Engineer: The target is a bacterial ChsH2 C-terminal OB-fold domain-containing protein.

Target sequence: MNDRAFNEHSFQAYLSEGKLMGSRSKATGKIYVPPRPLDPETHSDEMEWVELSGAGELSAFTAVFIGPTAMIEAGYNRNNPYMSGIVKLAEGPFVSAQILGLDAASPDINAIGTPLTVQYIDRSEGEEKRTFLAFTASQPD

Starting minibinder: SNVRVKLFFREEEMTEMLSFMEEYVDVRELMRLVRAVPDGSKTVRELSGYRIFIERIDGVWTVEIRQ

Modelled complex:
């Protein structure tokens, strides 16, 4: 619904619905992810929800060979490392997410700039299911 | 392999990217070491028992942390 509060809880609720949402300042036209209730440049509270395309590009990344316990339990290790990164969305905001579709075992500086598309990943964390934001470097077949 | 993590980023992402390392090293000290490397250069430093390989080419940092 479009009257949700501009906060992390609402952002997560939209992710569970398969939507990547940002807050847009009516004063400046700038879009923020995570959503902000106030425009940080003008302090205006005239903000609106906007659905983002899910298109972006890889801006920075890390290849993690020895990660935290949750990622080890998900099957990531020295022989199966994972990639996390900062994605520059087509609409302007930067967002952190897991990166799929690139070879984390042989990371390459030229991966910066790779076109990415959003992928929503459902995982169980304890008794709760949660949707995680990811981006993939896949091409449409 | 001794490699724990490899990071690839530009100046605007440095603070966010290096903060991922806070569980292993003092991030303020790591940032100082990384910022000291001129473009076109590479170096090796030690911090908190890790070897830190730092390279900067054409405005992109490559930081590799090994134990």
């Amino acid at each position: 619904m479009n009257d949700r509060a501009f906060n992390e809880h609402s952002f997560q609720a939209y992710l569970s619905e398969g939507k990547l949402m940002g807050s847009r300042s009516k004063a400046t036209g700038k879009i923020y992810v995570p959503p902000r209730p106030l425009d940080p440049e003008t302090h205006s509270d005239e903000m609106e929800w906007v659905e983002l395309s899910g298109a972006g590009e890889l801006s920075a990344f890390t290849a993690v060979f020895i990660g935290p316990t949750a990622m080890i339990e998900a099957g990531y290790n020295r022989n199966n490392p994972y990639m996390s990164g900062i994605v520059k969305l087509a609409e302007g905001p930067f967002v952190s997410a897991q990166i799929l579709g690139l070879d984390a075992a042989s990371p390459d500086i030229n991966a910066i700039g790779t076109p990415l598309t959003v992928q929503y990943i459902d995982r169980s964390e304890g008794e709760e299911k949660r949707t995680f934001l990811a981006f993939t470097a896949s091409q449409p077949d | 392999s001794n490699v724990r993590v490899k990071l690839f980023f530009r100046e605007e992402e440095m603070t966010e990217m290096l903060s991922f390392m806070e569980e292993y090293v003092d991030v303020r000290e790591l940032m100082r070491l990384v910022r000291a490397v001129p473009d076109g250069s590479k170096t090796v430093r030690e911090l908190s028992g890790y070897r830190i390989f730092i390279e900067r080419i054409d405005g992109v940092w490559t930081v590799e942390i090994r134990q």

Analyst: All the structures and shifts in binding here come from prediction, not from measurement.

Engineer: What happens with F to I at position 9 of the binder?

Analyst: F9, on the first strand, only grazes the target's A60 and I112. Predicted affinity is much lower for this mutant, so the starting design stays. The modelled complex has no reliable arrangement from which to read contacts. The ring may matter for the binder's own structure.

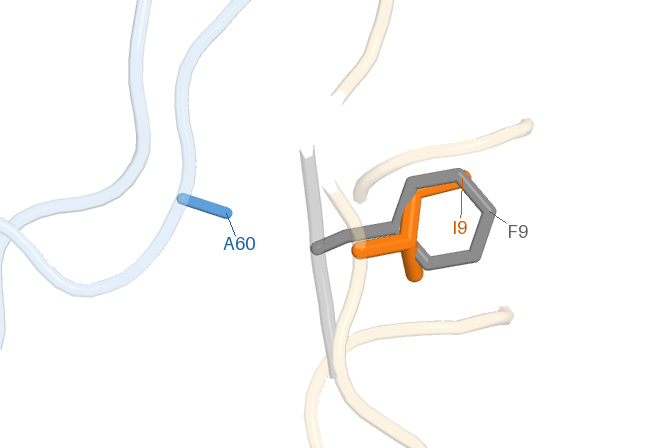
F to I at position 9 near target A60, with the old side chain in gray, the new one in orange and target residues in blue. In every panel, a dashed line is a polar contact in that particular model; the discussion ignores those that don't recur across predictions.

Engineer: And R to V at position 4?

Analyst: R4, on the same strand, forms backbone hydrogen bonds with the target's F65 and I66 and rests against I66. The replacement is predicted to stabilize the complex, making this the best design so far. V4 has the same contacts, so they don't explain the gain. Valine's preference for strands may steady the backbone pairing.

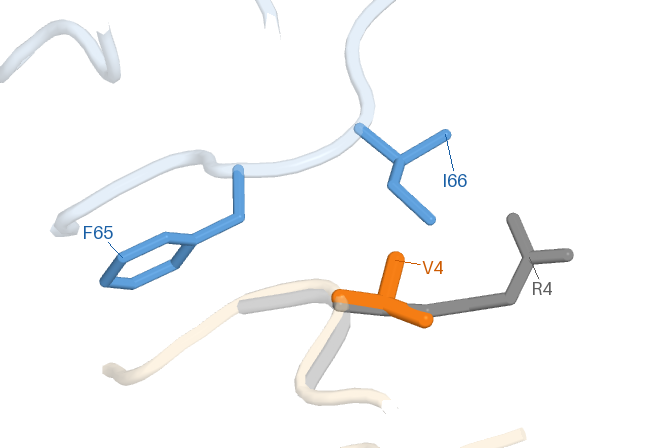
R to V at position 4, with target F65 and I66.

Engineer: With V4 in place, what does F to I at position 9 do?

Analyst: Here F9 just brushes the target's A60. The replacement is again computed to be strongly unfavorable, and F9 stays. I9 has no lasting contact with the target, although binder L7 and F20 now meet target T62, and F20 also reaches S84. Those additions don't account for a loss, which may arise within the binder.

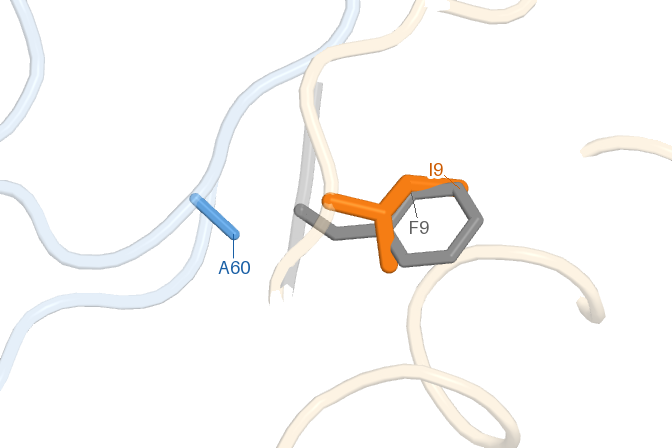
F to I at position 9 in the V4 design, beside target A60.

Engineer: How about M to S at position 17?

Analyst: M17, on the first helix, lies against the target's A60, F61, T62 and I86. Predicted affinity is about the same, and the replacement isn't kept. S17 only skims A60 and I86, and binder K6 loses a hydrogen bond with target T62. Binder V5 and L7 settle against T62, which may compensate.

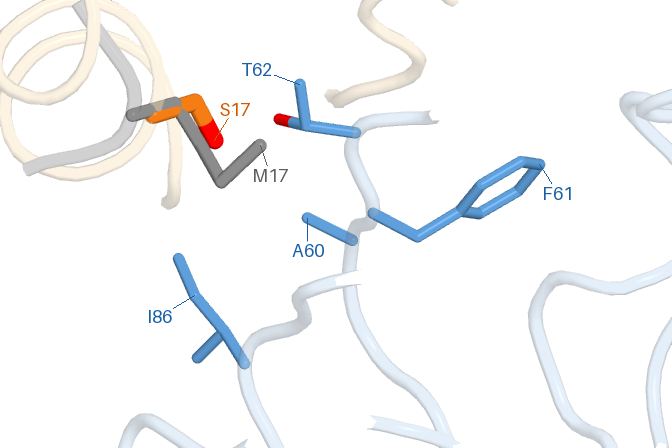
M to S at position 17, with target A60, F61, T62 and I86.

Engineer: What about E to V at position 13?

Analyst: E13, also on that helix, hydrogen-bonds to the target's S59 and sits against S59, A60 and I86. Valine is predicted to destabilize the complex greatly. It touches target I86 and F94, but its side chain cannot bond to S59. Hydrogen bonds from binder R10 to target S59 and binder E16 to target S96 also vanish. Hydrophobic contact alone seems a poor substitute for this polar network.

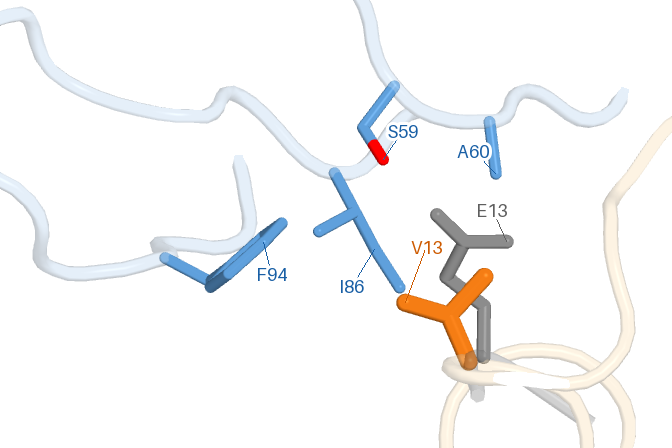
E to V at position 13, with target S59, A60, I86 and F94.

Engineer: And E to P at position 13?

Analyst: This removes the same glutamate from target S59, A60 and I86, and predicted affinity is far lower. P13 retains only A60, and neither it nor binder R10 bonds to S59. Proline also lacks a backbone amide hydrogen, so it may distort the helix.

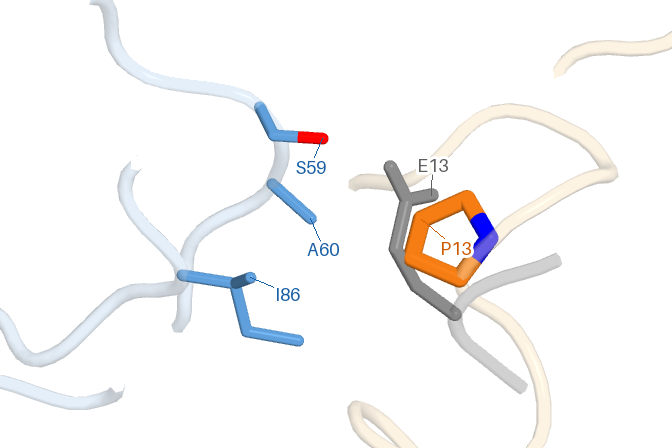
E to P at position 13, with target S59, A60 and I86.

Engineer: What does M to D at position 17 give?

Analyst: The methionine covers target A60, F61, T62 and I86. Aspartate is computed to be highly unfavorable and makes no persistent target contact. Its neighbors rearrange: binder E16 gains hydrogen bonds to target T62 and S84, while binder K6 and R10 lose theirs to T62 and S59. Since serine is tolerated, the likely problem is a charge facing a largely nonpolar patch, more than lost bulk.

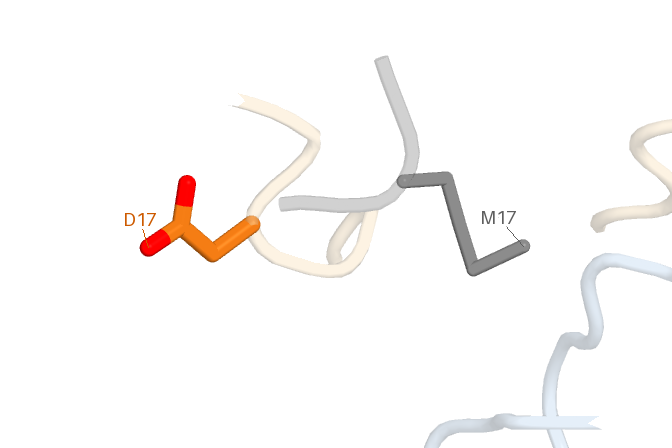
M to D at position 17, with the old binder laid onto the new pose and no target residue close enough to draw.

Engineer: How does F to M at position 8 fare?

Analyst: F8, on the first strand, pairs its backbone with the target's F61 and nestles among F61, P107 and I109. The mutant's predicted affinity is much lower. M8 keeps the pairing and touches F61 and I109, but trades P107 for D108, and binder K6 loses its bond with target T62. A flexible chain probably fills this hydrophobic site less well than a flat ring.

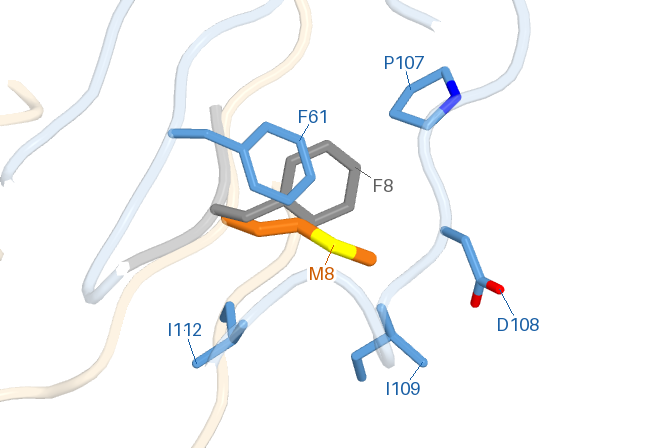
F to M at position 8, with target F61, P107, D108, I109 and I112.

Engineer: What about F to Y at position 9?

Analyst: F9 has only its glancing contact with target A60. Tyrosine is predicted to destabilize the complex, though less than isoleucine. Y9 lightly touches target A60 and I112, and the bond from binder R10 to target S59 disappears. The ring survives, so perhaps its surroundings accommodate the added hydroxyl poorly.

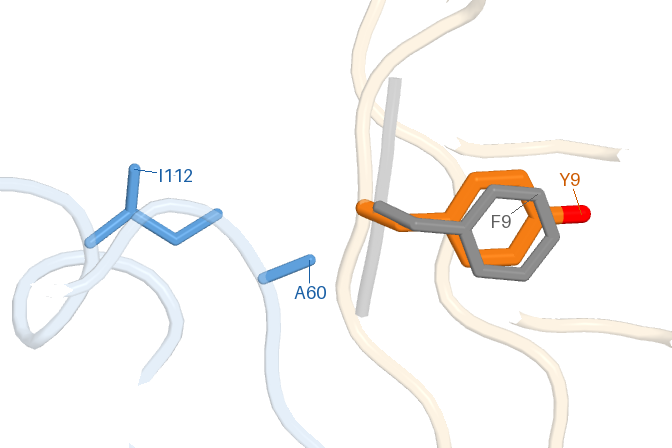
F to Y at position 9, with target A60 and I112.

Engineer: And F to A at position 9?

Analyst: That removes the ring bordering target A60, and it is computed to be unfavorable. A9 still grazes A60, and binder L7 gains contact with target T62, so the interface offers little explanation. Alanine costs less than isoleucine, suggesting that an ill-fitting shape is more disruptive here than a gap.

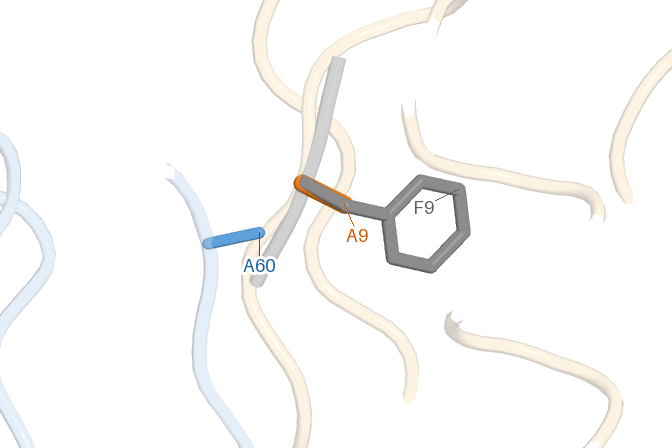
F to A at position 9, beside target A60.

Engineer: What comes of M to A at position 21?

Analyst: M21 is on the first helix and has no consistent contact with the target. Predicted affinity is essentially unchanged, so methionine stays. A21 doesn't engage the target either, which probably explains the tolerance. Binder L7 and F20 pick up target T62, and F20 also S84, without evident benefit.

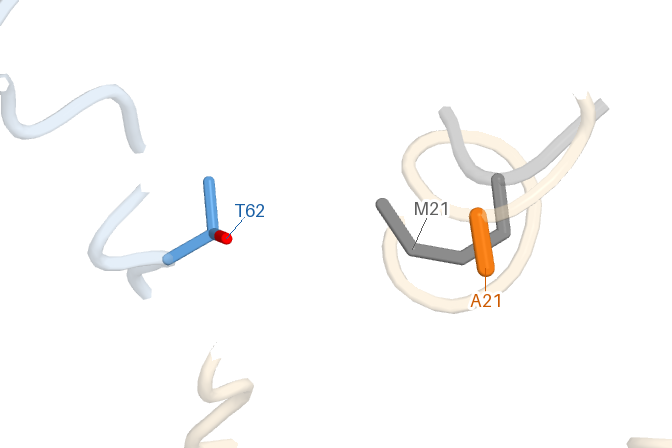
M to A at position 21, with target T62.

Engineer: How about K to Q at position 6?

Analyst: K6, on the first strand, makes backbone hydrogen bonds with the target's T62 and A63 and leans on P107. Predicted affinity is lower with glutamine. Q6 preserves those bonds but moves from P107 to target F65. Its polar amide may suit these nonpolar neighbors less than lysine's long hydrocarbon stem does.

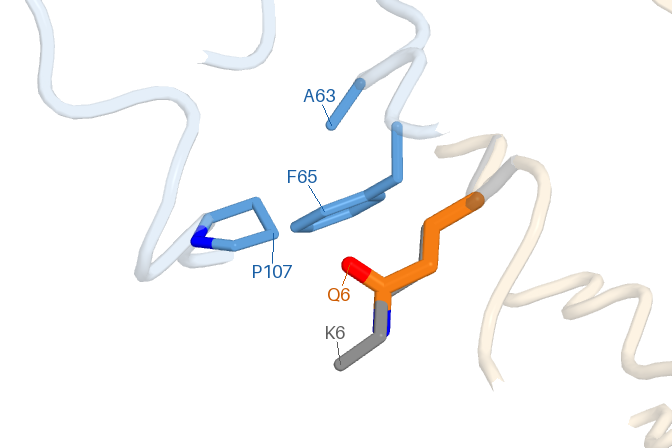
K to Q at position 6, with target A63, F65 and P107.

Engineer: And K to I at position 6?

Analyst: The comparison is again with lysine, bonded to target T62 and A63 and touching P107. Isoleucine is computed to be favorable, and I6 joins V4 in the best design so far. It keeps the backbone bonds and reaches both F65 and P107 on the target. A hydrophobic, strand-favoring residue plausibly fits this spot, even though binder R10 loses its bond to target S59 and binder M17 slips off T62.

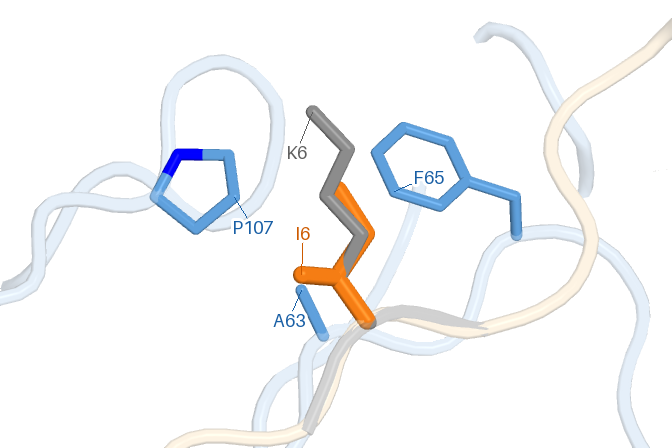
K to I at position 6, with target A63, F65 and P107.

Engineer: From that design, what does E to G at position 13 do?

Analyst: E13 still bonds to target S59 and contacts A60 and I86. Glycine is predicted to destabilize the complex. G13 has no steady hold on the target, although binder M17 regains target T62. Losing the side chain's interactions is the likely cost, and glycine may also loosen the helix.

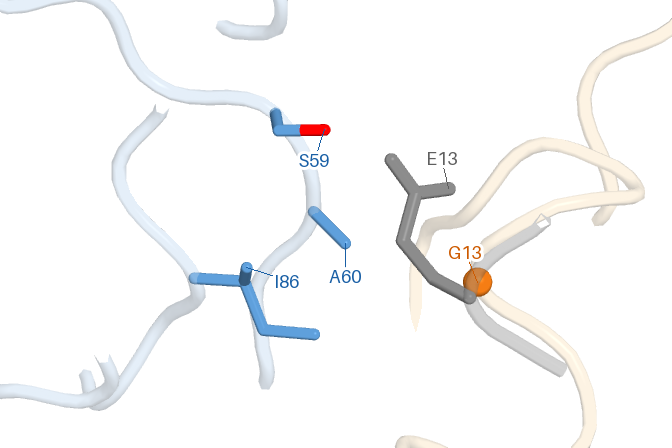
E to G at position 13, with target S59, A60 and I86.

Engineer: What about R to K at position 10?

Analyst: R10 sits in a loop and now only brushes the target's S59 and I112. The replacement is computed to be roughly neutral and isn't carried forward. K10 makes faint contact with S59. Either long, positively charged side chain appears to serve.

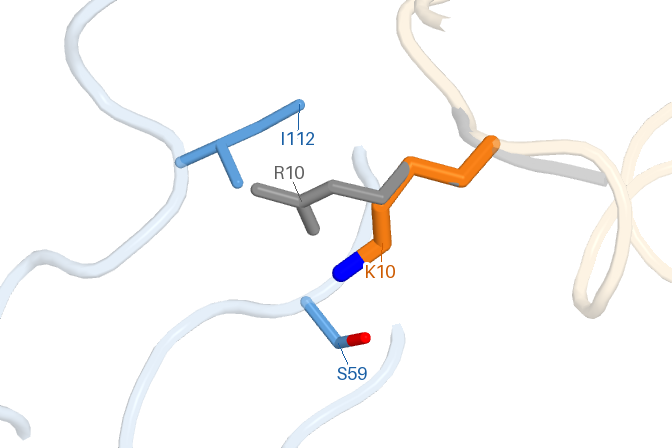
R to K at position 10, with target S59 and I112.

Engineer: How does F to L at position 9 fare?

Analyst: F9 remains at the fringe of target A60. With leucine, predicted affinity is far lower. L9 makes no stable target contact, while binder L7 and M17 meet target T62 and binder R10 bonds to target S59. The contacts again leave the loss unexplained. Phenylalanine's shape may support the fold that presents the binding strand.

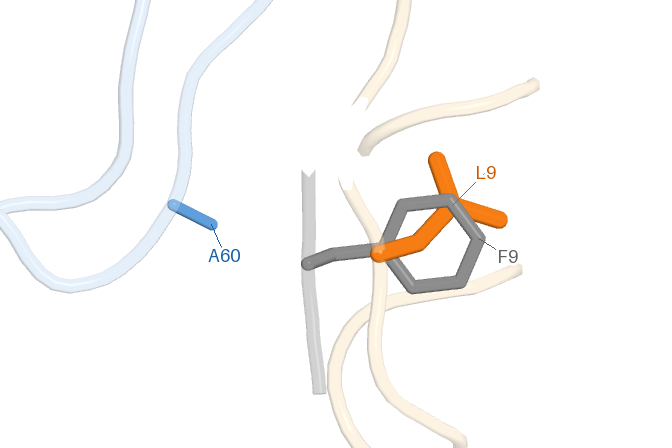
F to L at position 9, beside target A60.

Engineer: And V to Y at position 4?

Analyst: V4 pairs with the backbone of target F65 and I66 and lies against I66. Tyrosine is computed to be unfavorable, so valine stays. Y4 keeps all those contacts, and binder L7 and M17 add target T62, so no missing contact explains it. A compact, beta-branched residue may simply suit this part of the strand better.

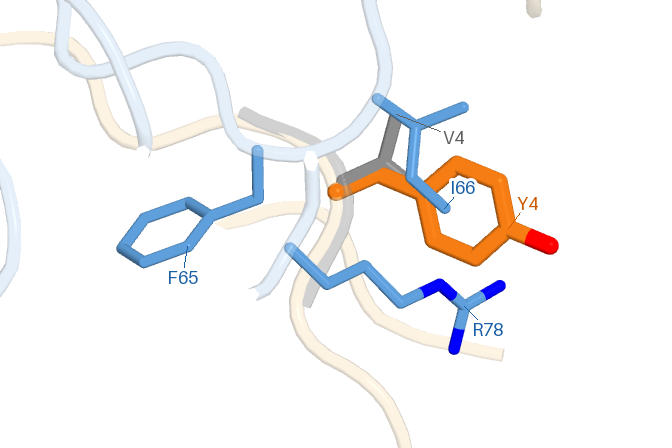
V to Y at position 4, with target F65, I66 and R78.

Engineer: What happens with R to E at position 10?

Analyst: R10 has just its light contacts with target S59 and I112. Reversing its charge is predicted to destabilize the complex severely. E10 has no lasting target contact, but so small a loss hardly explains the result. Given that lysine is tolerated, charge probably matters, perhaps through repulsion from the binder's own glutamates at positions 11 to 13.

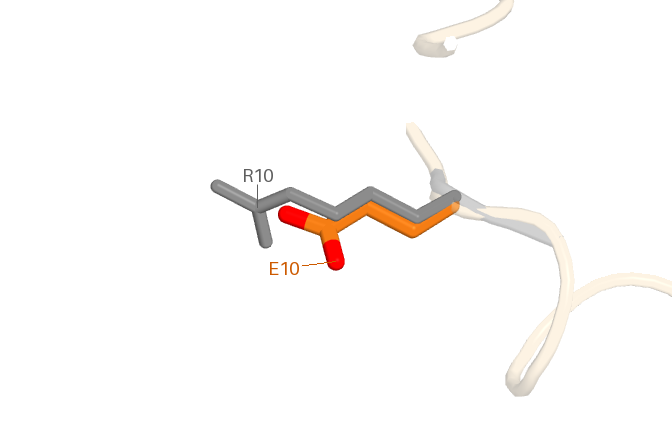
R to E at position 10, with the old binder laid onto the new pose and no target residue close enough to draw.

Engineer: And E to H at position 13?

Analyst: E13 hydrogen-bonds to target S59 and rests on S59, A60 and I86. Predicted affinity is higher with histidine, and this mutant becomes the best design so far. H13 keeps the bond and those contacts while adding target F94. Elsewhere, binder L7 gains target T62, and binder Y24 loses a hydrogen bond to the backbone of target I66. The ring seems to combine glutamate's hydrogen bonding with valine's reach to F94.

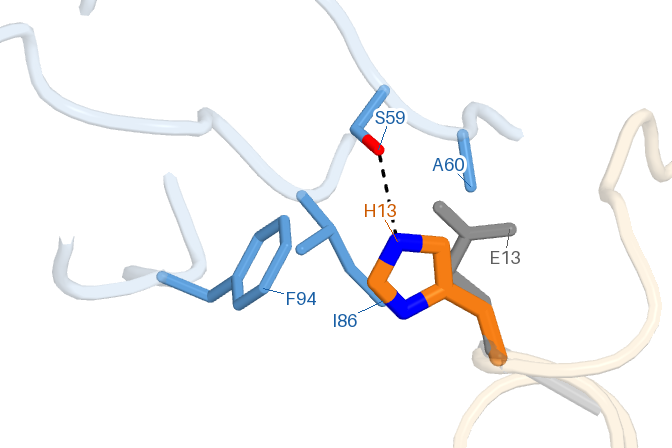
E to H at position 13, with target S59, A60, I86 and F94.

Engineer: Which design is best overall?

Analyst: The one combining R to V at position 4, K to I at position 6 and E to H at position 13. Its predicted affinity is much higher than the starting design's, and its interface is modelled with confidence.

Final sequence: SNVVVILFFREEHMTEMLSFMEEYVDVRELMRLVRAVPDGSKTVRELSGYRIFIERIDGVWTVEIRQ

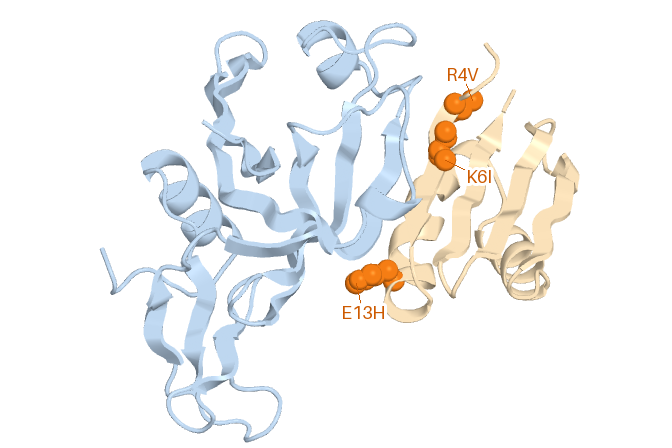
The whole final complex, with the target in pale blue, the binder in pale orange and side chains that differ from the start as orange spheres.

Engineer: What does this target want from a binder?

Analyst: The predictions favor a strand whose positions 4, 6 and 8 pair with the target's backbone at F61, A63, F65 and I66. Beta-branched hydrophobic residues do best at 4 and 6, beside target I66 and F65, and phenylalanine suits 8, against target F61, P107 and I109. They also favor phenylalanine at 9 and a positive charge at 10, although neither has much contact with the target.

On the helix, position 13 does best with a side chain that both hydrogen-bonds to target S59 and covers A60, I86 and F94, as histidine does. Binder E16 adds a bond to target S96, and binder M17 lies on target A60, F61 and I86, though serine is tolerated there, as is alanine at 21.

The predictions argue against negative charge at 10 or 17, giving up either phenylalanine at 8 and 9, and valine, proline or glycine at 13. Glutamine at 6 and arginine or tyrosine at 4 are also less favored.